# Side-chain replacements in a minibinder against an ABM domain-containing protein

The target is an ABM domain-containing protein with this sequence: MSNGPLTIIAITTAKPGKEAALGAAQEKLVTETLAEDGCLRYELHQSLDDGRVRIFVETWQSEVQWRAHMEGTAMQRFQASGVGDYFADFALHRLTKVAG

The starting binder is: DEEIEEEVRFIYHAFYMYILRFYRAKRRGDEEEARRTADSLARFARKSRRAFSDARIEILLRGDDLYALVTFVSGAVVLVRFTPDGYEHVILRR

The predicted pose of the binder on its target:
Amino acid sequence: MSNGPLTIIAITTAKPGKEAALGAAQEKLVTETLAEDGCLRYELHQSLDDGRVRIFVETWQSEVQWRAHMEGTAMQRFQASGVGDYFADFALHRLTKVAG
Amino acid sequence: DEEIEEEVRFIYHAFYMYILRFYRAKRRGDEEEARRTADSLARFARKSRRAFSDARIEILLRGDDLYALVTFVSGAVVLVRFTPDGYEHVILRR
């Protein structure tokens, strides 16, 4: 398991008509996550190509802090708020930076 | 076994919104939505397999409960029963 910075790309697709509700919950998650230990970057981006698609771009000090975030209070509140009913699709990628 | 327990806990948290959606559907008698949720979870688990130590995760419905059968690359096999409040697991093969 890598000890260096970890980049996460989380690609979310809202169900038709659920874009605003999902987005509001996602924005709250961003605010809460930025205060977490080891969170170096946590951004929510709107796809210019598909209005239902938003992408989280994250950087964590290490995989340990990212896994703690996934088990943490902010993520738990987000998931417990009922957002599962708003997603059509969700994909997660763990990355290590090779250039830039 | 500590490594197995840590990974099972991670799986539970990564699946949490699907688990809640499943049990919410079951509570209101919506068996079709419960089935669709289990199918969505199975697809998520397959697409994200590398995030779960490349384990094979099979989603099973039994009675009113949602299960995961987790086969690790080491050969260890674990059965996990999800609940709205947590999970229980048993190691079937070490």
């Amino acid at each position: 398991m890598s000890n260096g910075p970890l980049t996460i790309i989380a690609i979310t697709t809202a169900k038709p008509g659920k874009e605003a509700a999902l987005g509001a919950a996602q924005e709250k998650l961003v605010t809460e996550t930025l205060a977490e230990d080891g969170c170096l970057r946590y951004e929510l981006h709107q796809s210019l190509d598909d209005g239902r698609v938003r992408i989280f771009v994250e950087t964590w000090q290490s995989e340990v802090q990212w896994r703690a975030h996934m088990e943490g209070t902010a993520m738990q509140r987000f998931q417990a708020s009922g957002v599962g009913d708003y997603f059509a699709d969700f994909a997660l990628h763990r990355l290590t930076k090779v250039a830039g | 076994d500590e490594e197995i327990e840590e990974e099972v806990r991670f799986i539970y948290h990564a699946f949490y919104m699907y688990i809640l959606r499943f049990y919410r559907a079951k509570r209101r008698g919506d068996e079709e939505e419960a089935r669709r949720t289990a199918d969505s979870l199975a697809r998520f688990a397959r697409k994200s397999r590398r995030a779960f130590s490349d384990a094979r995760i099979e989603i099973l419905l039994r009675g009113d409960d949602l299960y995961a059968l987790v086969t690790f690359v080491s050969g260890a096999v674990v059965l996990v029963r999800f609940t709205p409040d947590g999970y229980e697991h048993v190691i079937l093969r070490r």

All structures and binding outcomes here are computational predictions, and none has been measured.

## 1. Arg9 to Ile

Changing Arg9 to Ile in the binder's first helix is predicted to be harmful. Arginine forms a salt bridge with target Glu71, whereas the isoleucine variant cannot be placed reliably on the target. A short, uncharged side chain probably removes a useful electrostatic anchor. The starting sequence remains the working design.

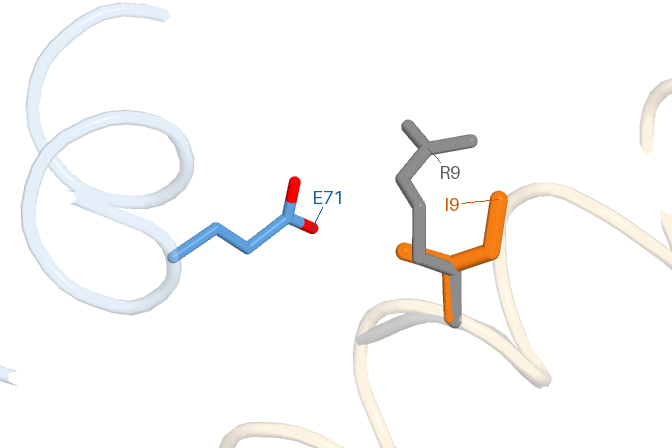
Arg9 to Ile near target Glu71, overlaid on the earlier pose, with the old side chain gray, the new one orange and target residues blue. Here and below, any dashes link polar atoms that lie close in one sampled model; the text follows the consensus of the predictions, so the two can differ.

## 2. His13 to Leu

The variant with His13 to Leu, one turn further along, ranks lower. Histidine rests against target Glu71 and makes a backbone-involving hydrogen bond with target Gln79. With leucine the binding geometry is uncertain, suggesting that a branched aliphatic group substitutes poorly for the flat ring.

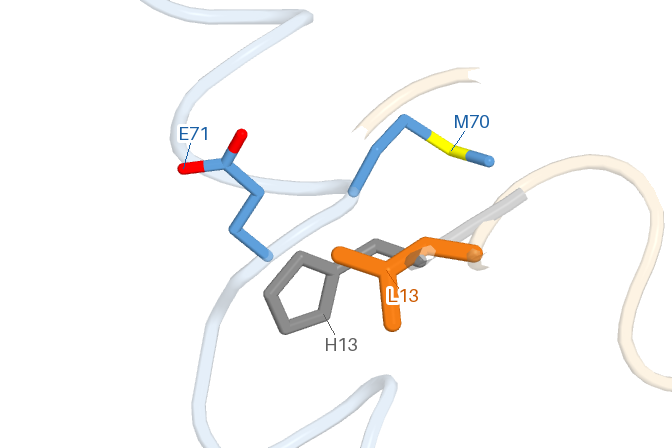
His13 to Leu beside target Met70 and Glu71.

## 3. Phe10 to His

Phe10 to His, also in helix 1, is predicted to be harmful. Phenylalanine lies against target Trp66, Arg67 and Met70, and the variant has no dependable docked arrangement. Histidine keeps a ring but is smaller and more polar, which likely suits the tryptophan and methionine surfaces less well.

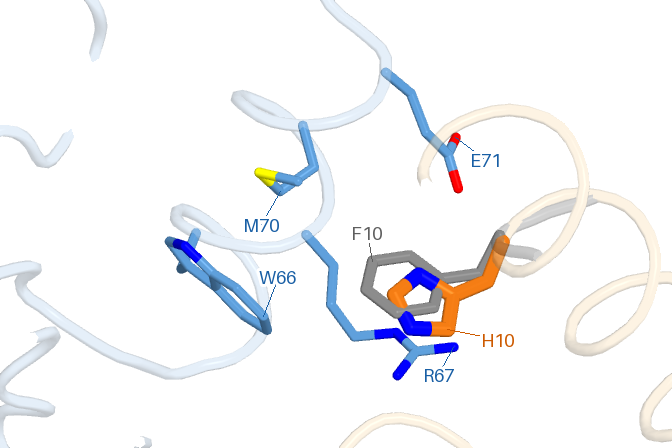
Phe10 to His, overlaid on the earlier pose, with target Trp66, Arg67, Met70 and Glu71.

## 4. His13 to Phe

His13 to Phe is predicted to be harmless, ranking about level with the working design. Phenylalanine preserves the packing on target Glu71 and the backbone hydrogen bond with Gln79, and it also reaches target Gln76. Set beside the leucine result, this suggests that ring shape matters more here than histidine's polarity. With no clear gain, His13 stays.

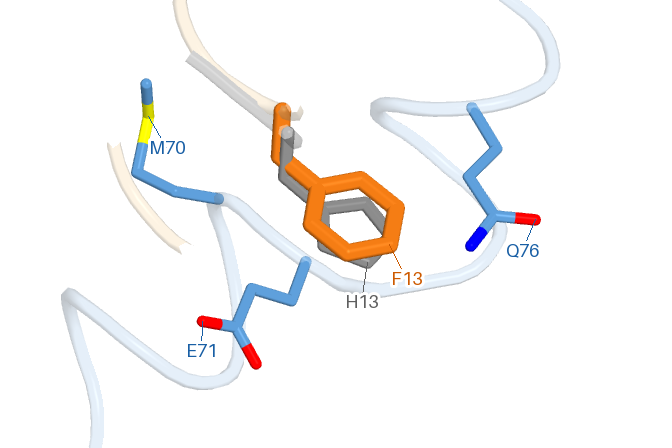
His13 to Phe among target Met70, Glu71 and Gln76.

## 5. Glu7 to Ala

Shortening Glu7 to Ala, early in helix 1, gives a variant that ranks lower. Glutamate pairs with the positive charge of target Arg67, which alanine cannot do, and the binder's placement becomes doubtful. As at position 9, a salt bridge appears to help locate the helix.

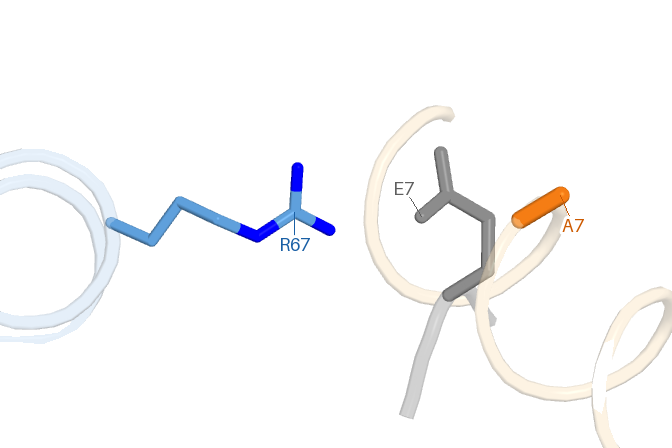
Glu7 to Ala opposite target Arg67.

## 6. Glu6 to Met

Next door, Glu6 to Met leaves the ranking essentially unchanged. Neither side chain keeps up a contact with the target, which probably explains why this charge is dispensable when that of Glu7 is not. The replacement is not carried forward.

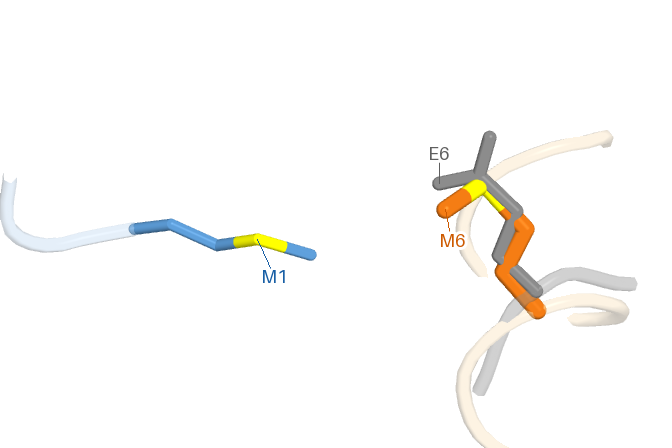
Glu6 to Met, shown with target Met1.

## 7. His13 to Lys

With His13 to Lys, the binder ranks lower. The modelled complex is too uncertain to show what becomes of histidine's contacts with target Glu71 and Gln79. Lysine could in principle pair with that glutamate, but the results for leucine, phenylalanine and lysine together point to a preference for a flat ring.

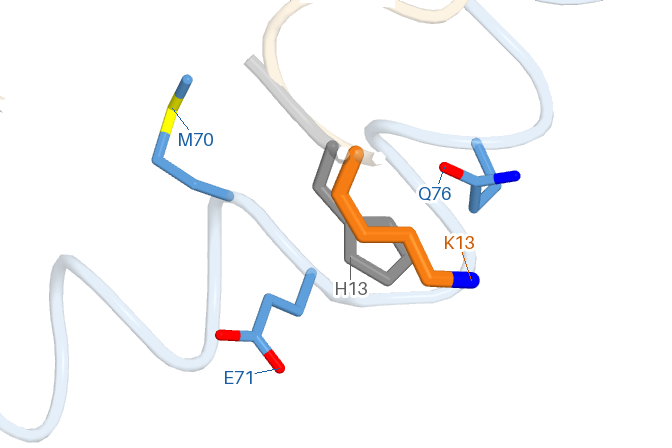
His13 to Lys near target Met70, Glu71 and Gln76.

## 8. Ala51 to Val

In the binder's second helix, Ala51 to Val is predicted to be harmless. Alanine only grazes target Arg67 and Arg94, while valine packs against target Leu92 and Arg94 and makes a backbone hydrogen bond with the latter. The extra contact brings no clear change in rank, so the working design keeps alanine.

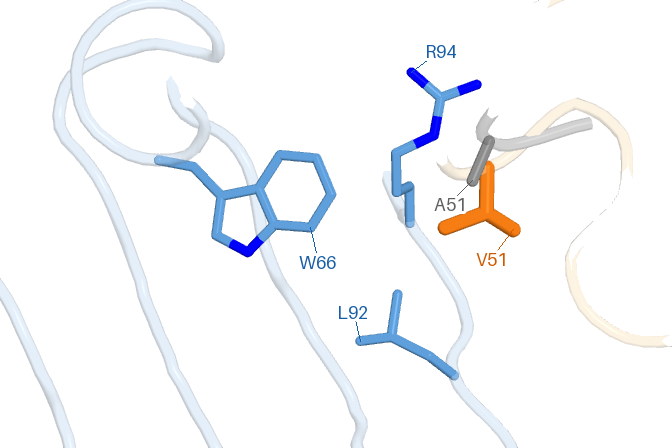
Ala51 to Val with target Trp66, Leu92 and Arg94.

## 9. Ser53 to Asn

The variant carrying Ser53 to Asn, in the loop after helix 2, ranks far higher. Serine has no lasting contact with the target, but asparagine hydrogen bonds to target Arg94. Its amide reaches further than serine's hydroxyl and offers an oxygen well suited to arginine, a plausible source of the gain. Asn53 enters the working design.

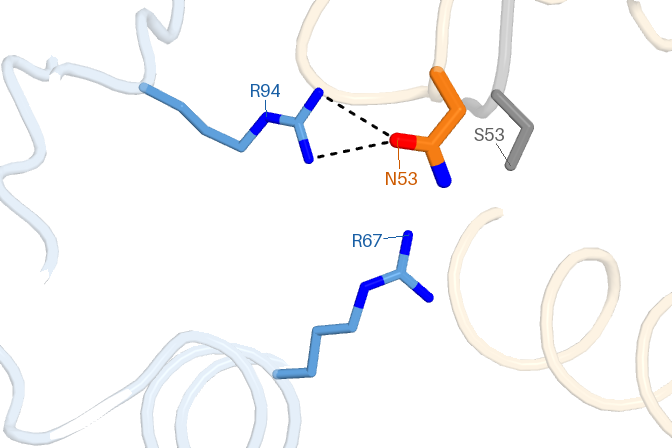
Ser53 to Asn near target Arg67 and Arg94.

## 10. Ser40 to Asp

Ser40 to Asp, in helix 2, is predicted to be helpful. Neither residue engages the target steadily, but binder Arg43 gains a hydrogen bond to the backbone of target Ala88. Aspartate sits about one turn from that arginine and may orient it, so the benefit could be indirect. The working design now carries Asp40 and Asn53.

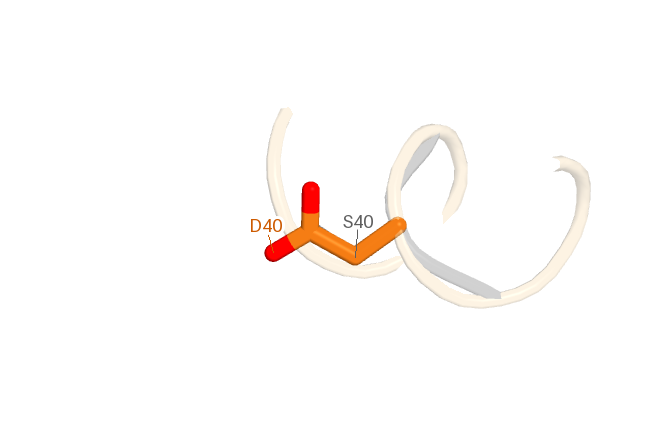
Ser40 to Asp, with no target residue close enough to draw.

## 11. Tyr16 to Ser

Changing Tyr16 to Ser in helix 1 is predicted to be harmful. The tyrosine covers target Gln79 and Ala80, whereas serine reaches only Gln79. Binder Met17 also loses its backbone hydrogen bond with that glutamine. The large ring likely both supplies packing surface and helps seat the neighbouring residue.

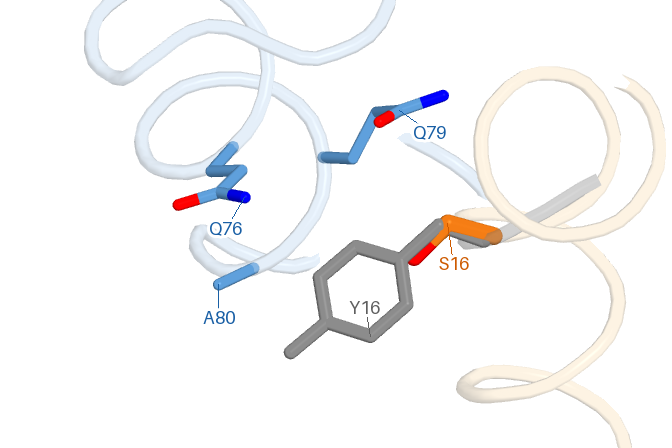
Tyr16 to Ser facing target Gln76, Gln79 and Ala80.

## 12. Tyr18 to Arg

Tyr18 to Arg, in the same helix, ranks far lower. Tyrosine only brushes target Phe90, yet the arginine variant has no trustworthy placement. So light a contact does not explain the size of the drop. One possibility is that the ring supports the binder's own fold, where a charge would be poorly tolerated.

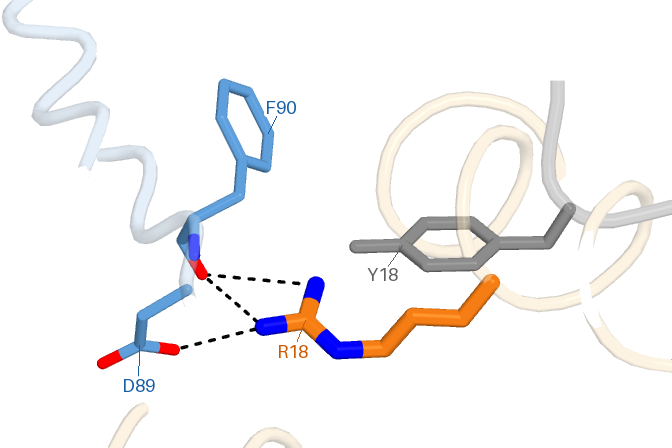
Tyr18 to Arg near target Asp89 and Phe90.

## 13. Phe10 to Gln

The replacement Phe10 to Gln is predicted to be very harmful. The ring that lay against target Trp66, Arg67 and Met70 is gone, and no well-defined complex emerges. Both histidine and glutamine rank below phenylalanine here, which suggests that this patch needs a large nonpolar partner.

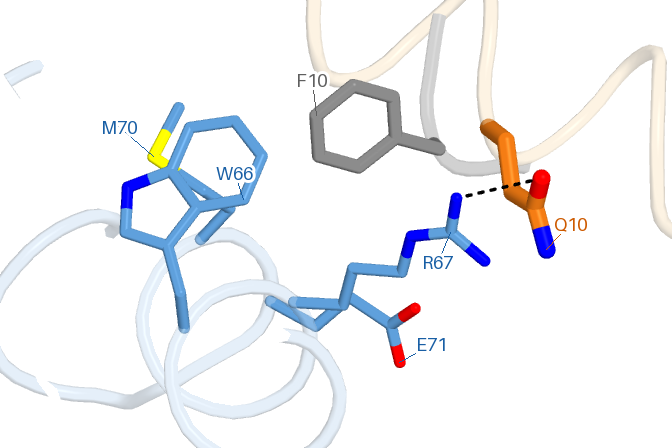
Phe10 to Gln beside target Trp66, Arg67, Met70 and Glu71.

## 14. Arg24 to Met

Late in helix 1, Arg24 to Met ranks lower. The salt bridge with target Asp85 disappears, and methionine finds no steady partner. Binder Arg21 now packs against Asp85, but this apparently does not make up for the lost charge pair. A long side chain alone seems insufficient here.

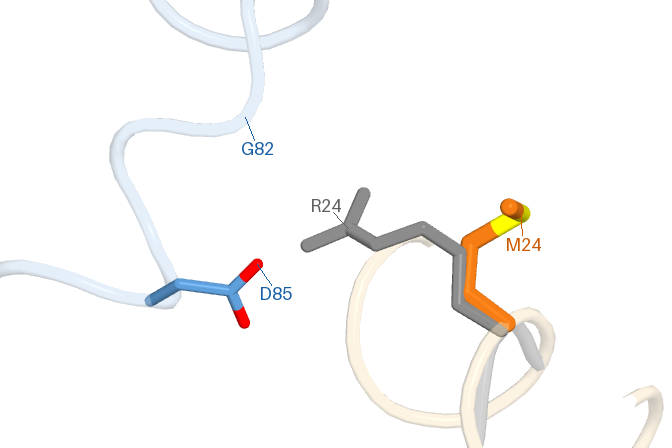
Arg24 to Met with target Gly82 and Asp85.

## 15. Ala51 to Trp

Enlarging Ala51 to Trp in helix 2 is predicted to be strongly harmful. Where alanine hardly meets the target, tryptophan presses against target Trp66, Met70, Phe90 and Leu92 and makes a backbone hydrogen bond with Arg67.

Contacts shift elsewhere too. Binder Phe10, Tyr16 and Lys47 gain interactions, but Tyr16 leaves target Ala80, and binder Met17 loses its hydrogen bond with target Gln79 and its packing on Val83. Since valine is tolerated, the much bulkier indole probably wedges the binder into a poorer position.

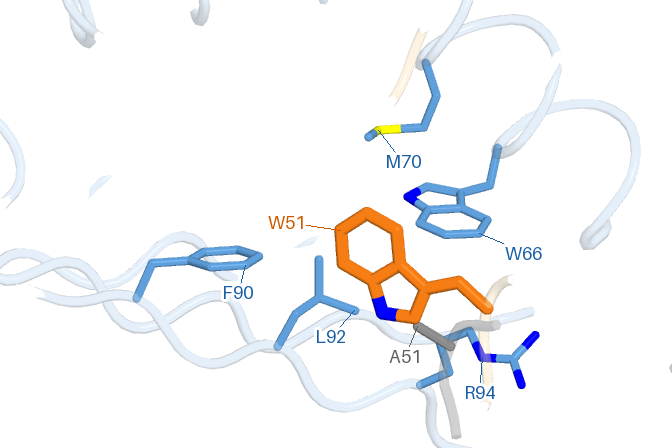
Ala51 to Trp among target Trp66, Met70, Phe90, Leu92 and Arg94.

## 16. Arg50 to Gly

With Arg50 to Gly, near the end of helix 2, the binder ranks far higher. The backbone hydrogen bond with target Arg94 survives without the side chain, and binder Lys47 gains packing against target Asp89. These modest changes do not fully explain the gain. Glycine may ease repulsion near Arg94 or let the helix end adjust. Gly50 joins Asp40 and Asn53 in the working design.

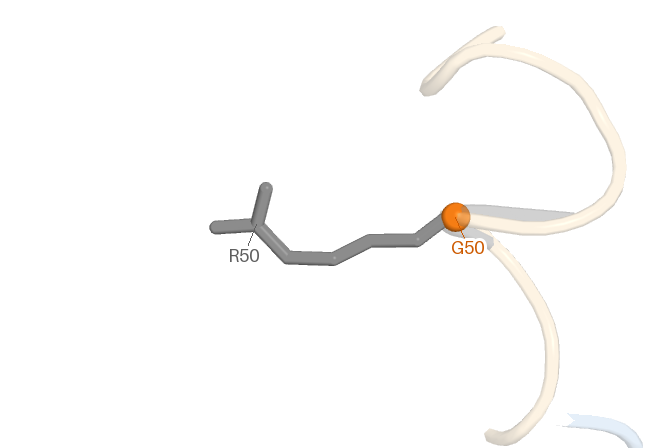
Arg50 to Gly, with no target residue near enough to be shown.

## 17. Ser48 to Glu

Ser48 to Glu, in helix 2, ranks far lower. Both residues pack against target Leu92 and hydrogen bond to its backbone, so the losses lie elsewhere. Binder Arg21 loses its hydrogen bond to the backbone of target Gly84, and binder Arg43 loses both its bond to target Ala88 and its salt bridge with Asp89. Accommodating a longer, charged side chain may push the binder out of alignment.

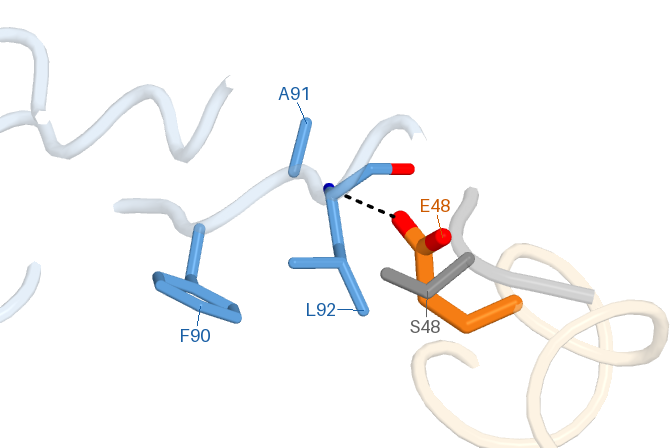
Ser48 to Glu alongside target Phe90, Ala91 and Leu92.

## 18. Lys47 to Ala

Trimming the adjacent Lys47 to Ala is predicted to be harmful. Lysine lies along target Asp89 and Ala91 and forms a salt bridge with the aspartate. Alanine merely skims the target strand from Phe90 to His93. Both the reach and the charge of lysine probably contribute, though this replacement cannot separate them.

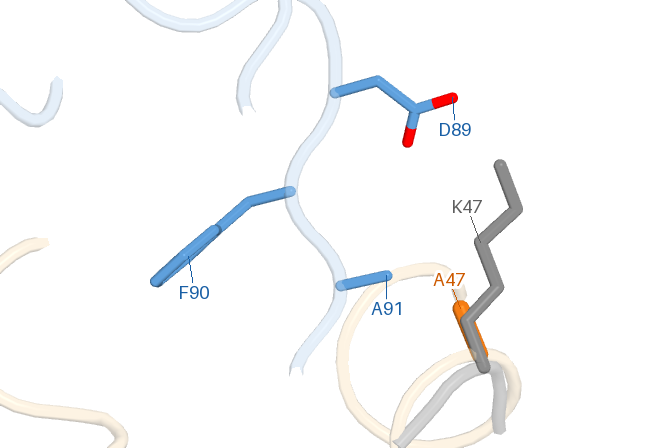
Lys47 to Ala over target Asp89, Phe90 and Ala91.

## 19. Ser48 to Thr

The Ser48 to Thr variant ranks far lower than the working design. Threonine still touches target Leu92 but no longer hydrogen bonds to its backbone. Binder Arg43 loses its bond to target Ala88, and binder Phe44 loses packing on target Ala91 and Leu92, while binder Phe10 and Ala51 gain contacts with a target helix. Together with the glutamate result, this suggests a site so tight that even an added methyl group shifts the interface.

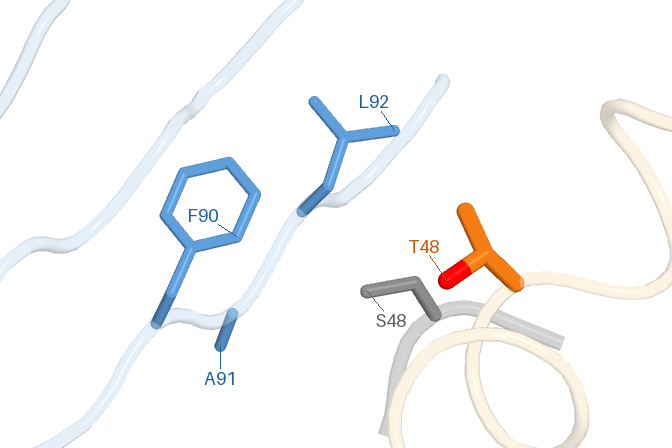
Ser48 to Thr next to target Phe90, Ala91 and Leu92.

## The final design

The best design combines Ser40 to Asp, Arg50 to Gly and Ser53 to Asn. It ranks far higher than the start, and its interface is predicted with confidence.

Its sequence is: DEEIEEEVRFIYHAFYMYILRFYRAKRRGDEEEARRTADDLARFARKSRGAFNDARIEILLRGDDLYALVTFVSGAVVLVRFTPDGYEHVILRR

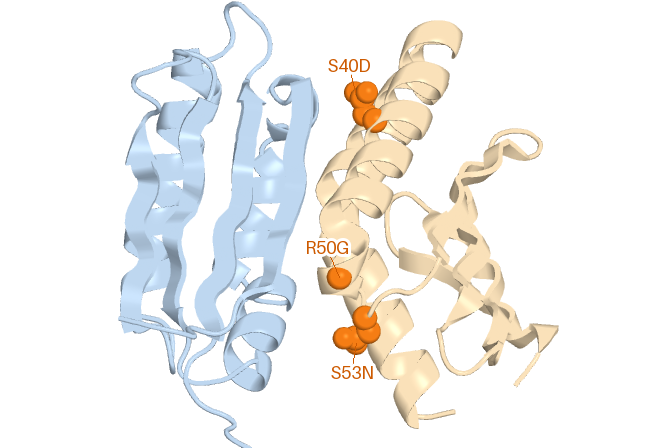
The final complex, with the target pale blue, the binder pale orange and side chains that differ from the start as orange spheres.

## What this target wants from a binder

Along binder helix 1, the predictions favor aromatic packing flanked by complementary charges. Phe10 covers the patch around target Trp66 and Met70, position 13 accepts the ring of His or Phe, and Tyr16 lies over target Gln79 and Ala80. Binder Met17 also packs broadly, though no variant tests it. Binder Glu7, Arg9 and Arg24 pair with target Arg67, Glu71 and Asp85, respectively.

Along helix 2 and the following loop, they favor a close fit to the target strand from Ala88 to Arg94. Binder Arg43 and Lys47 supply positive charge for target Asp89, with binder Asp40 perhaps assisting and Phe44 adding nonpolar packing. The small Ser48 bonds to the backbone of target Leu92, while binder Gly50 and Asn53 offer uncharged hydrogen-bonding partners to target Arg94.

The predictions argue against polar replacements for binder Phe10, Leu or Lys at position 13, removing the ring of Tyr16 or Tyr18, and breaking the salt bridges. They also disfavor enlarging Ser48 or placing something as bulky as tryptophan at position 51. Added contact appears worthwhile only when the rest of the interface stays in place.